Side-chain changes in a nanobody against a Bradyrhizobium PepSY domain-containing protein

Target sequence: MRVTAVAMLISTAASAATVAREDDRERRDAVRRAVEAGDVLPLSQILPRLRGRVAGDVTGIDVERQRGRWRYEFRVIGRDGRVREVYVDARSGEIERIEEK

Starting nanobody, numbered sequentially along the chain: QVQLVESGGGLVQPGGSLRLSCAASGSDFIILGSGWYRQAPGKQRELVAHISYNDNTNYADSVKGRFTISRDNAKNTVYLQMNSLKPEDTAVYYCNELYAYANGVAPGGSLDGTSWGQGTQVTVSS

Modelled complex:
């Protein structure tokens, strides 16, 4: 049940890391500044809120800035094997959307 | 960035017990899930036990009822209690952690990453 997620992450990360070194540093700096400025809540505050709201195990987390707004994207796999993407406003911690994949 | 230190392996007689530990260290991480895997000579690495962030556990059929995975979040440590050990449990045991970076981005743009321990030998022999 867990095999595909772990193996796929390793392969994908190696390829993306080669191309994105410079962009990755800039993104890390921007996210760090956003957390320090209070524009992004830390994951330590958000993950417990999801525990009671979304059934399943988080297997991936991204953060993106879109039109001036920060958003977390959580990949969640339920015990039934269904994969969902959960979109969370990073400033408020509120769930914006859940998409089944 | 997240480093894993395994301990607790060794030589034990059939029917004996061992407790493996995997301590995670680093800064600004949250453990999303922890697993123990094993690899015997000539075999593929297989999942033994897994515990999720939400305390959901999963075990290989061959170890159900004999092994228990648990964790201590205050110590960032996951354990595998192995009871009623059999010769077929002989293998190198590896811990694996899926973790999230609290304030940064992992290589490739993700906030999550994985780490493996270097393995600890368990030998069950009379």
């Amino acid at each position: 049940m867990r095999v595909t997620a772990v193996a796929m992450l390793i392969s994908t990360a190696a390829s993306a890391a080669t191309v994105a070194r410079e962009d990755d540093r800039e993104r890390r700096d921007a996210v760090r500044r956003a957390v320090e400025a209070g524009d992004v809540l830390p994951l330590s505050q958000i993950l417990p809120r999801l525990r009671g709201r979304v059934a399943g195990d988080v297997t991936g987390i991204d953060v993106e800035r879109q039109r001036g707004r920060w958003r977390y994207e959580f990949r969640v796999i339920g015990r039934d094997g269904r994969v969902r993407e959960v979109y969370v406003d990073a400033r408020s911690g509120e769930i914006e959307r859940i998409e089944e994949k | 960035q997240v480093q894993l230190v395994e301990s607790g392996g060794g030589l034990v007689q059939p029917g004996g017990s061992l407790r493996l530990s995997c301590a995670a260290s680093g800064s600004d991480f949250i453990i999303l899930g922890s697993g123990w895997y094993r690899q015997a000579p000539g075999k593929q690495r297989e999942l033994v036990a897994h515990i999720s962030y939400n305390d959901n556990t999963n075990y290989a059929d061959s170890v159900k009822g004999r092994f228990t995975i648990s964790r201590d979040n205050a110590k960032n440590t996951v354990y595998l209690q192995m009871n009623s050990l059999k010769p077929e449990d002989t293998a190198v045991y590896y811990c694996n952690e899926l973790y999230a970076y609290a304030n940064g981005v992992a290589p490739g743009g993700s906030l999550d990453g994985t780490s493996w321990g270097q393995g600890t030998q368990v030998t069950v022999s009379s």

Every structure and outcome below is a computed prediction that has not been checked by experiment.

1. The first mutant combined asparagine 54 to serine, tyrosine 101 to serine, serine 110 to proline and aspartate 112 to asparagine. Against the starting nanobody, the initial template, it was predicted to bind far more weakly. Binder Asn54 had hydrogen-bonded to target Arg51 and the Gly56 backbone, and binder Asp112 to the target's Ile61 backbone, while Tyr101 and Ser110 had only grazed the target. The mutant could not be placed reliably, so no single change could be blamed.

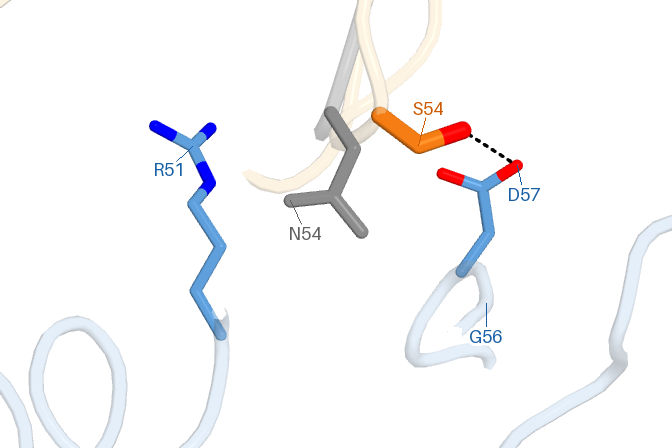
Asparagine 54 to serine, with the old side chain in gray, the new one in orange, and target Arg51, Gly56 and Asp57 in blue. Here and below, any dashes link polar atoms that lie close in one sampled model; the description keeps to bonds found in a majority of the models.

2. With asparagine 54 to aspartate engineered in alone, the nanobody was predicted to be a looser partner. This CDR2 residue kept its hydrogen bond to the target's Gly56 backbone and traded the one to Arg51 for a salt bridge with Arg79. The binder also shifted: its Ala102 gained a backbone bond to target Ser44, but its Asn56 and Leu111 lost their hydrogen bonds to target Asp57 and Ile61, respectively. In this template, the gains apparently did not cover the losses.

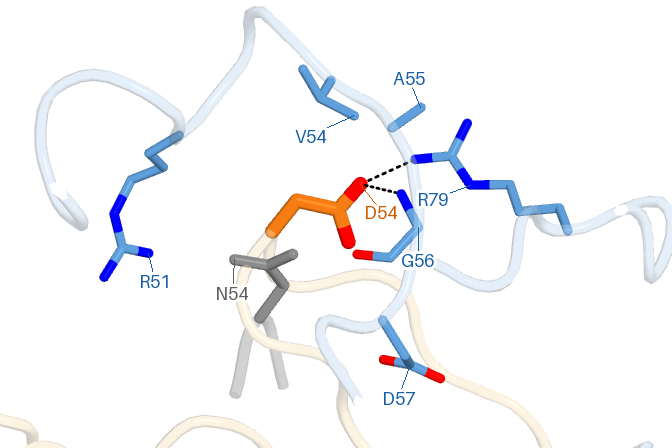
Asparagine 54 to aspartate, near target Arg51, Gly56, Asp57 and Arg79.

3. With tyrosine 53 to aspartate, the modelled complex seemed far more loosely bound. The CDR2 tyrosine had rested against target Leu47 and Arg51, and without it no dependable binding arrangement emerged. An acid near an arginine can look attractive, but aspartate probably could not replace a broad ring covering a leucine and the aliphatic stem of the arginine.

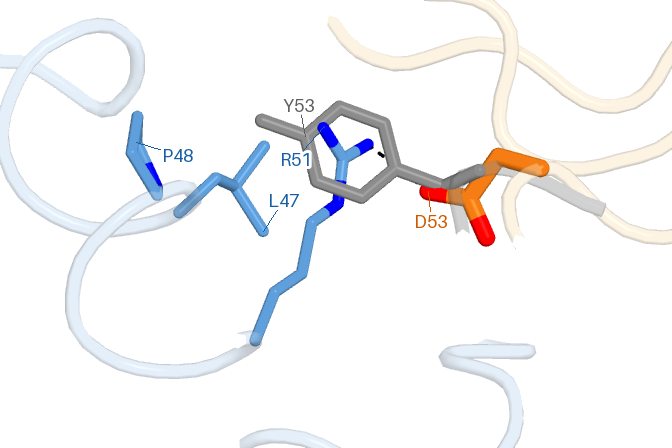
Tyrosine 53 to aspartate, beside target Leu47, Pro48 and Arg51.

4. Next came alanine 106 to glycine, in CDR3. Predicted binding was enhanced, and this mutant became the template. Neither residue held a steady contact with the target, but the binder settled differently. Its Ala102 gained a backbone-to-backbone hydrogen bond with target Ser44, and its Asn103 bonded to that serine too, while target Ile61 lost packing from binder Leu32 and the backbone bond from binder Leu111. The benefit looked indirect, perhaps because glycine allowed a loop shape that alanine disfavored.

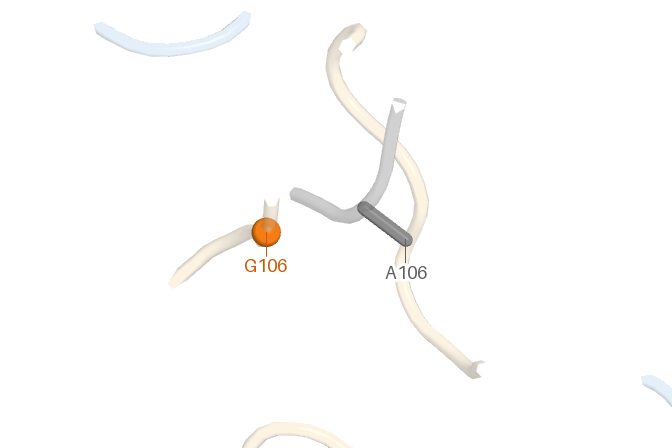
Alanine 106 to glycine, with the old binder laid onto the new pose and no target residue near enough to draw.

5. Set against the template, the leucine 111 to glutamate mutant was computed to bind far more weakly. This CDR3 leucine had nestled against target Ile61, Asp62, Val63 and Tyr72, whereas glutamate found no lasting contact. The binder moved, and although its Leu32 regained target Ile61, its Asn103 and Asp112 lost their hydrogen bonds to the target. A largely hydrophobic patch that already held an acid was probably a poor home for a carboxylate.

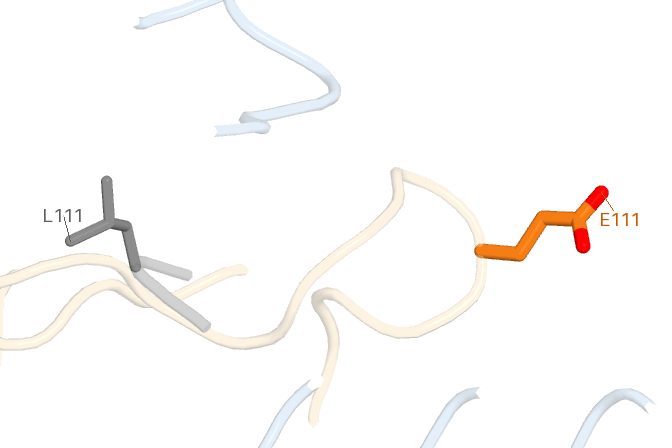
Leucine 111 to glutamate, with the old binder superimposed on the new pose and no target residue within drawing range.

6. Putting glycine 108 to arginine into CDR3 gave the target a looser predicted partner. Both residues merely brushed target Arg28. Elsewhere, binder Leu32 and Asn54 gained packing against target Ile61 and Arg51, respectively, while binder Asn103 lost its bond to target Ser44. Added positive charge near the target's Arg27 and Arg28 may have been unwelcome, or the loop may have missed its flexibility.

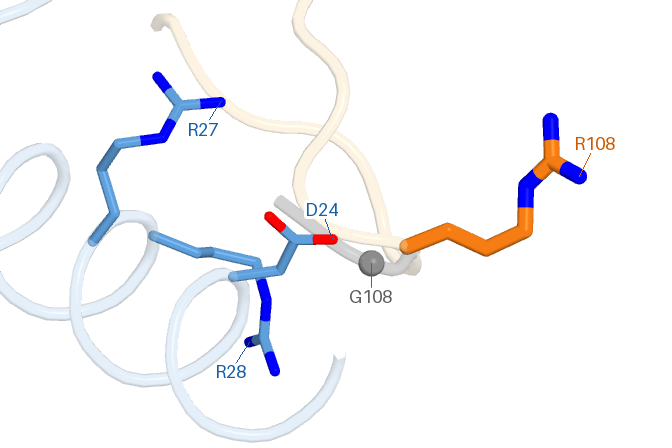
Glycine 108 to arginine, near target Asp24, Arg27 and Arg28.

7. With alanine 102 to tyrosine, the complex was predicted to be held much more loosely. The CDR3 alanine had paired its backbone with those of target Leu43 and Ser44. Tyrosine only leaned on Ser44, and the binder shifted so that its Ile30 no longer touched that serine. Backbone hydrogen bonds need a close approach, which the bulky ring likely prevented.

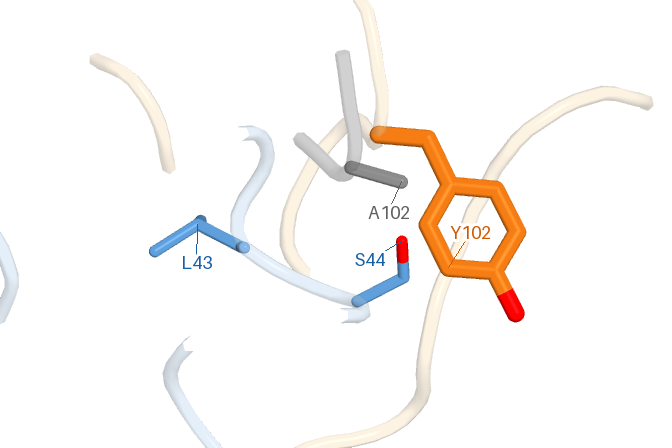
Alanine 102 to tyrosine, beside target Leu43 and Ser44.

8. Here the change was aspartate 112 to leucine, and computed binding was diminished by it. The CDR3 aspartate had hydrogen-bonded to the backbone of Ile61 in a target strand. Leucine lay against target Gly60 and Ile61, but its side chain could form no such bond. This stretch of backbone seemed better served by a polar partner than by hydrophobic cover.

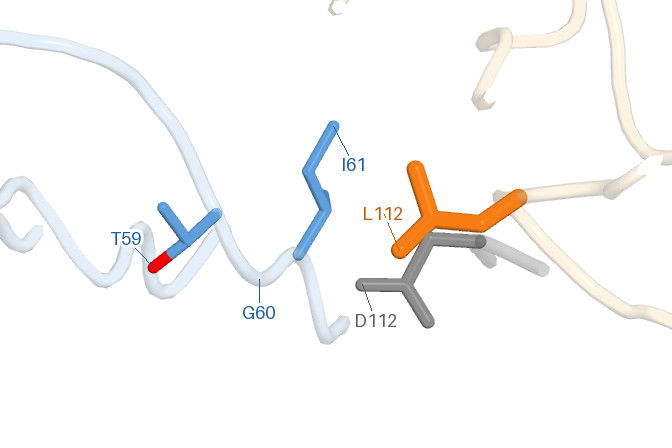
Aspartate 112 to leucine, alongside target Thr59, Gly60 and Ile61.

9. This mutant joined serine 52 to arginine, alanine 102 to asparagine, asparagine 103 to tyrosine and leucine 111 to arginine. Versus the template, its predicted binding was far weaker. All the replaced residues had engaged the target: Ser52 at its Asp57, Ala102 and Asn103 around its Ser44, and Leu111 on its Ile61 patch. No trustworthy placement was found for the mutant. Mutants 5 and 7 made positions 111 and 102 plausible suspects, but the effects could not be separated.

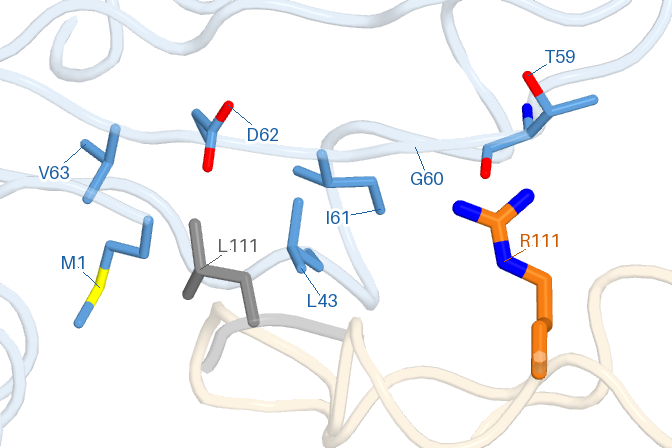
Leucine 111 to arginine, with the mutant laid onto the earlier design's pose near target Leu43, Ile61, Asp62 and Val63.

10. Once glycine 109 to aspartate was built into CDR3, the nanobody was expected to be a looser partner. Glycine had skimmed target Arg28, while aspartate lay against target Arg27 and formed a salt bridge with it. The contacts did not explain the decline. Possibly the loop needed glycine here, or the bridge did not repay the cost of stripping water from the charges.

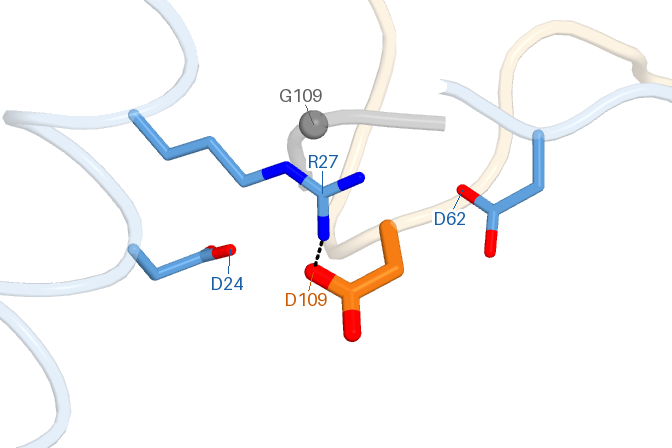
Glycine 109 to aspartate, with the old binder laid onto the new pose near target Asp24, Arg27 and Asp62.

11. With asparagine 103 to leucine, the computed complex appeared less tightly bound. The CDR3 asparagine's hydrogen bond to target Ser44 gave way to glancing contact with target Val35 and Pro42. Binder Gly109 gained a backbone hydrogen bond to target Arg27, but that apparently did not make up for position 103 letting go of the serine.

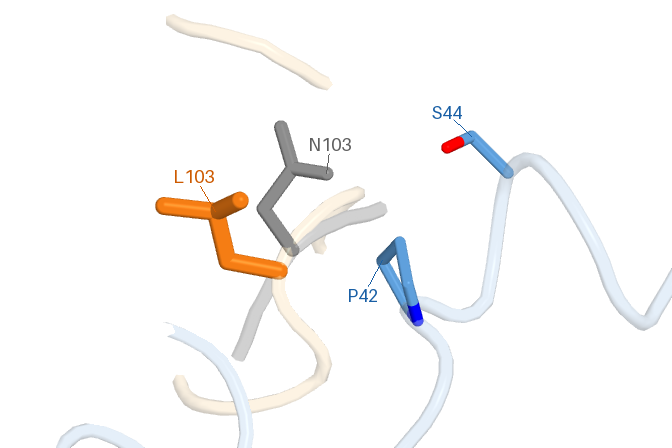
Asparagine 103 to leucine, near target Pro42 and Ser44.

12. Leucine 98 to tyrosine was examined next. Modelled binding was enhanced, and the change joined Gly106 in the template. Like leucine, the tyrosine in CDR3 sat against target Thr59, but it also hydrogen-bonded to the target's Gly60 backbone, and binder Asp112 gained packing against target Ile61. Tyrosine probably suited the strand because it preserved the nonpolar contact while offering a hydroxyl to the backbone.

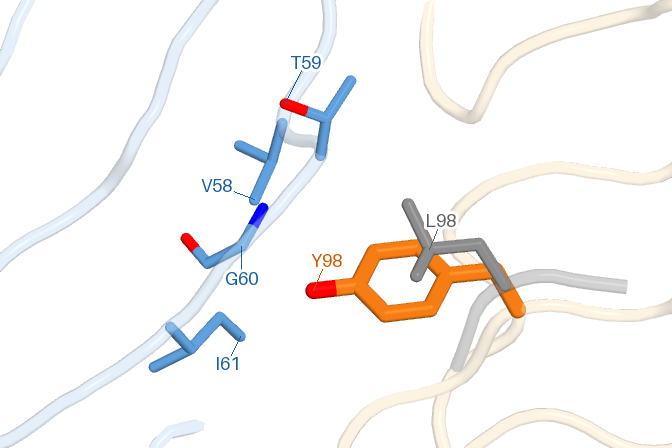
Leucine 98 to tyrosine, alongside target Val58, Thr59, Gly60 and Ile61.

13. This mutant carried tyrosine 53 to phenylalanine, asparagine 54 to aspartate, valine 105 to proline and glycine 108 to aspartate. It was predicted to bind more tightly than the template, and all four changes were carried forward. In CDR2, Phe53 kept the tyrosine's contacts with target Leu47 and Arg51 and extended to Leu50, Asp57 and Val58, adding a hydrogen bond from its own backbone to Asp57. Binder Asp54 gave up the bond to target Arg51, but lay against Ala55 and Gly56, paired backbones with Gly56 and formed a salt bridge with Arg79. In CDR3, Pro105 pressed against target Val31 and Arg32, where valine had hardly reached Val31. The backbones of binder Asp108 and Gly106 bonded to target Arg28 and Arg32, respectively, while binder Ser52 lost its hydrogen bond to target Asp57. No one change could take the credit. Since Asp54 alone had hurt in mutant 2, it either worked differently in this setting or was outweighed by the others.

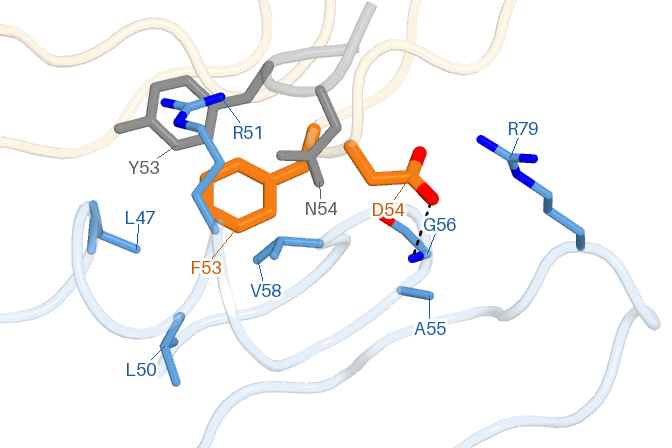
Tyrosine 53 to phenylalanine and asparagine 54 to aspartate, among target Leu47, Leu50, Arg51, Ala55, Gly56, Val58 and Arg79.

14. Engineering in leucine 111 to lysine left the target with a looser partner in the prediction. Leucine had by now been touching target Leu43, Ile61, Asp62, Val63 and Tyr72, and lysine retained only Ile61 and Asp62. Binder Phe53, Asn103 and Pro105 also lost interactions with target Asp57, Ser44 and Arg32, respectively. Together with the glutamate result, this suggested that the patch preferred a hydrophobic side chain to either charge, despite its aspartate.

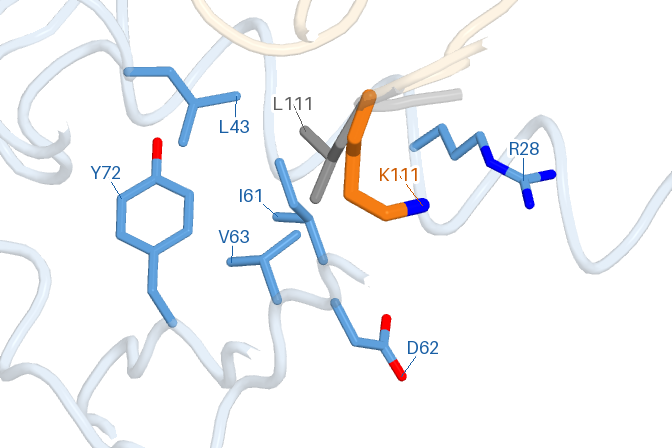
Leucine 111 to lysine, among target Leu43, Ile61, Asp62, Val63 and Tyr72.

15. With glycine 106 to glutamate, the modelled complex seemed more loosely bound. The glycine backbone had hydrogen-bonded to target Arg32, whereas glutamate made no persistent contact. Binder His50 replaced Phe53 against target Asp57, and binder Asn103 lost its bond to target Ser44. Glycine had now outperformed both alanine and glutamate, which pointed to backbone freedom as the useful property here.

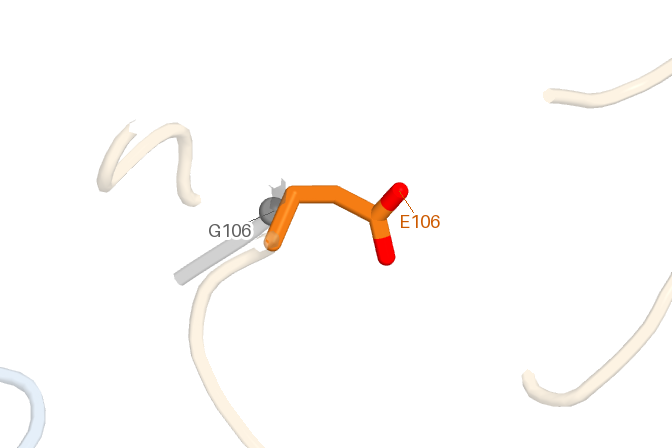
Glycine 106 to glutamate, with no target residue close enough to show.

16. Here asparagine 103 to tyrosine was examined. Predicted binding was essentially unaffected, and the template kept its asparagine. The hydrogen bond to target Ser44 was replaced by packing against the same residue. Given that leucine had left Ser44 and fared worse, staying in touch with this serine may have mattered more than the type of contact.

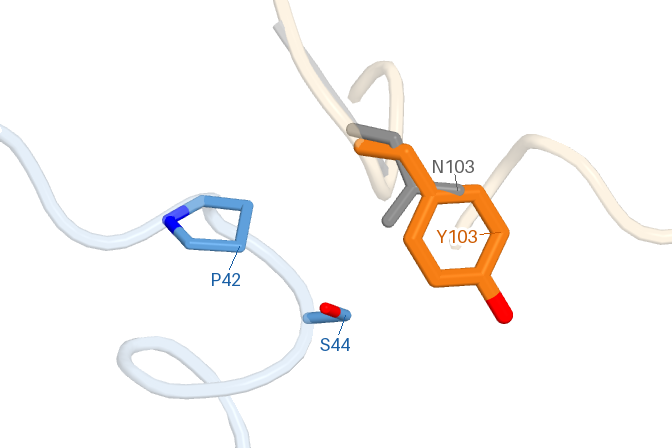
Asparagine 103 to tyrosine, near target Pro42 and Ser44.

The best design overall was mutant 13: QVQLVESGGGLVQPGGSLRLSCAASGSDFIILGSGWYRQAPGKQRELVAHISFDDNTNYADSVKGRFTISRDNAKNTVYLQMNSLKPEDTAVYYCNEYYAYANGPGPDGSLDGTSWGQGTQVTVSS

It differed from the start by Phe53, Asp54, Tyr98, Pro105, Gly106 and Asp108. It was predicted to bind far better than the starting nanobody, and its interface was modelled with confidence.

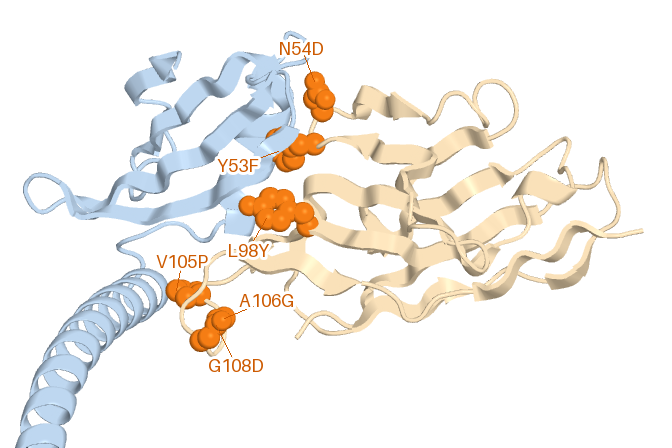
The whole final complex, with the target in pale blue, the binder in pale orange and the side chains that differ from the start as orange spheres.

For this target, the predictions favored hydrophobic anchors surrounded by hydrogen bonds involving backbone atoms. The anchors were an aromatic ring at binder position 53, against the target helix bearing Leu47 and Arg51, and leucine at 111, on the target's Leu43, Ile61, Val63 and Tyr72. Along the target strand from Thr59 to Ile61, they favored side chains able to bond to backbone, namely binder Tyr98 and Asp112. Near target Ser44, they favored a small residue at binder 102 and one at 103 that stayed in contact, either asparagine or tyrosine. Glycine did best at 106 and 109, while Phe53, Asp54, Pro105 and Asp108 were supported only as a set.

The predictions disfavored charge at binder 111, aspartate at 53, bulk at 102, leucine at 103 or 112, and arginine at 108. They also gave no support to adding an acid simply because a target arginine was nearby, since every such change tried alone weakened modelled binding, even when a salt bridge formed.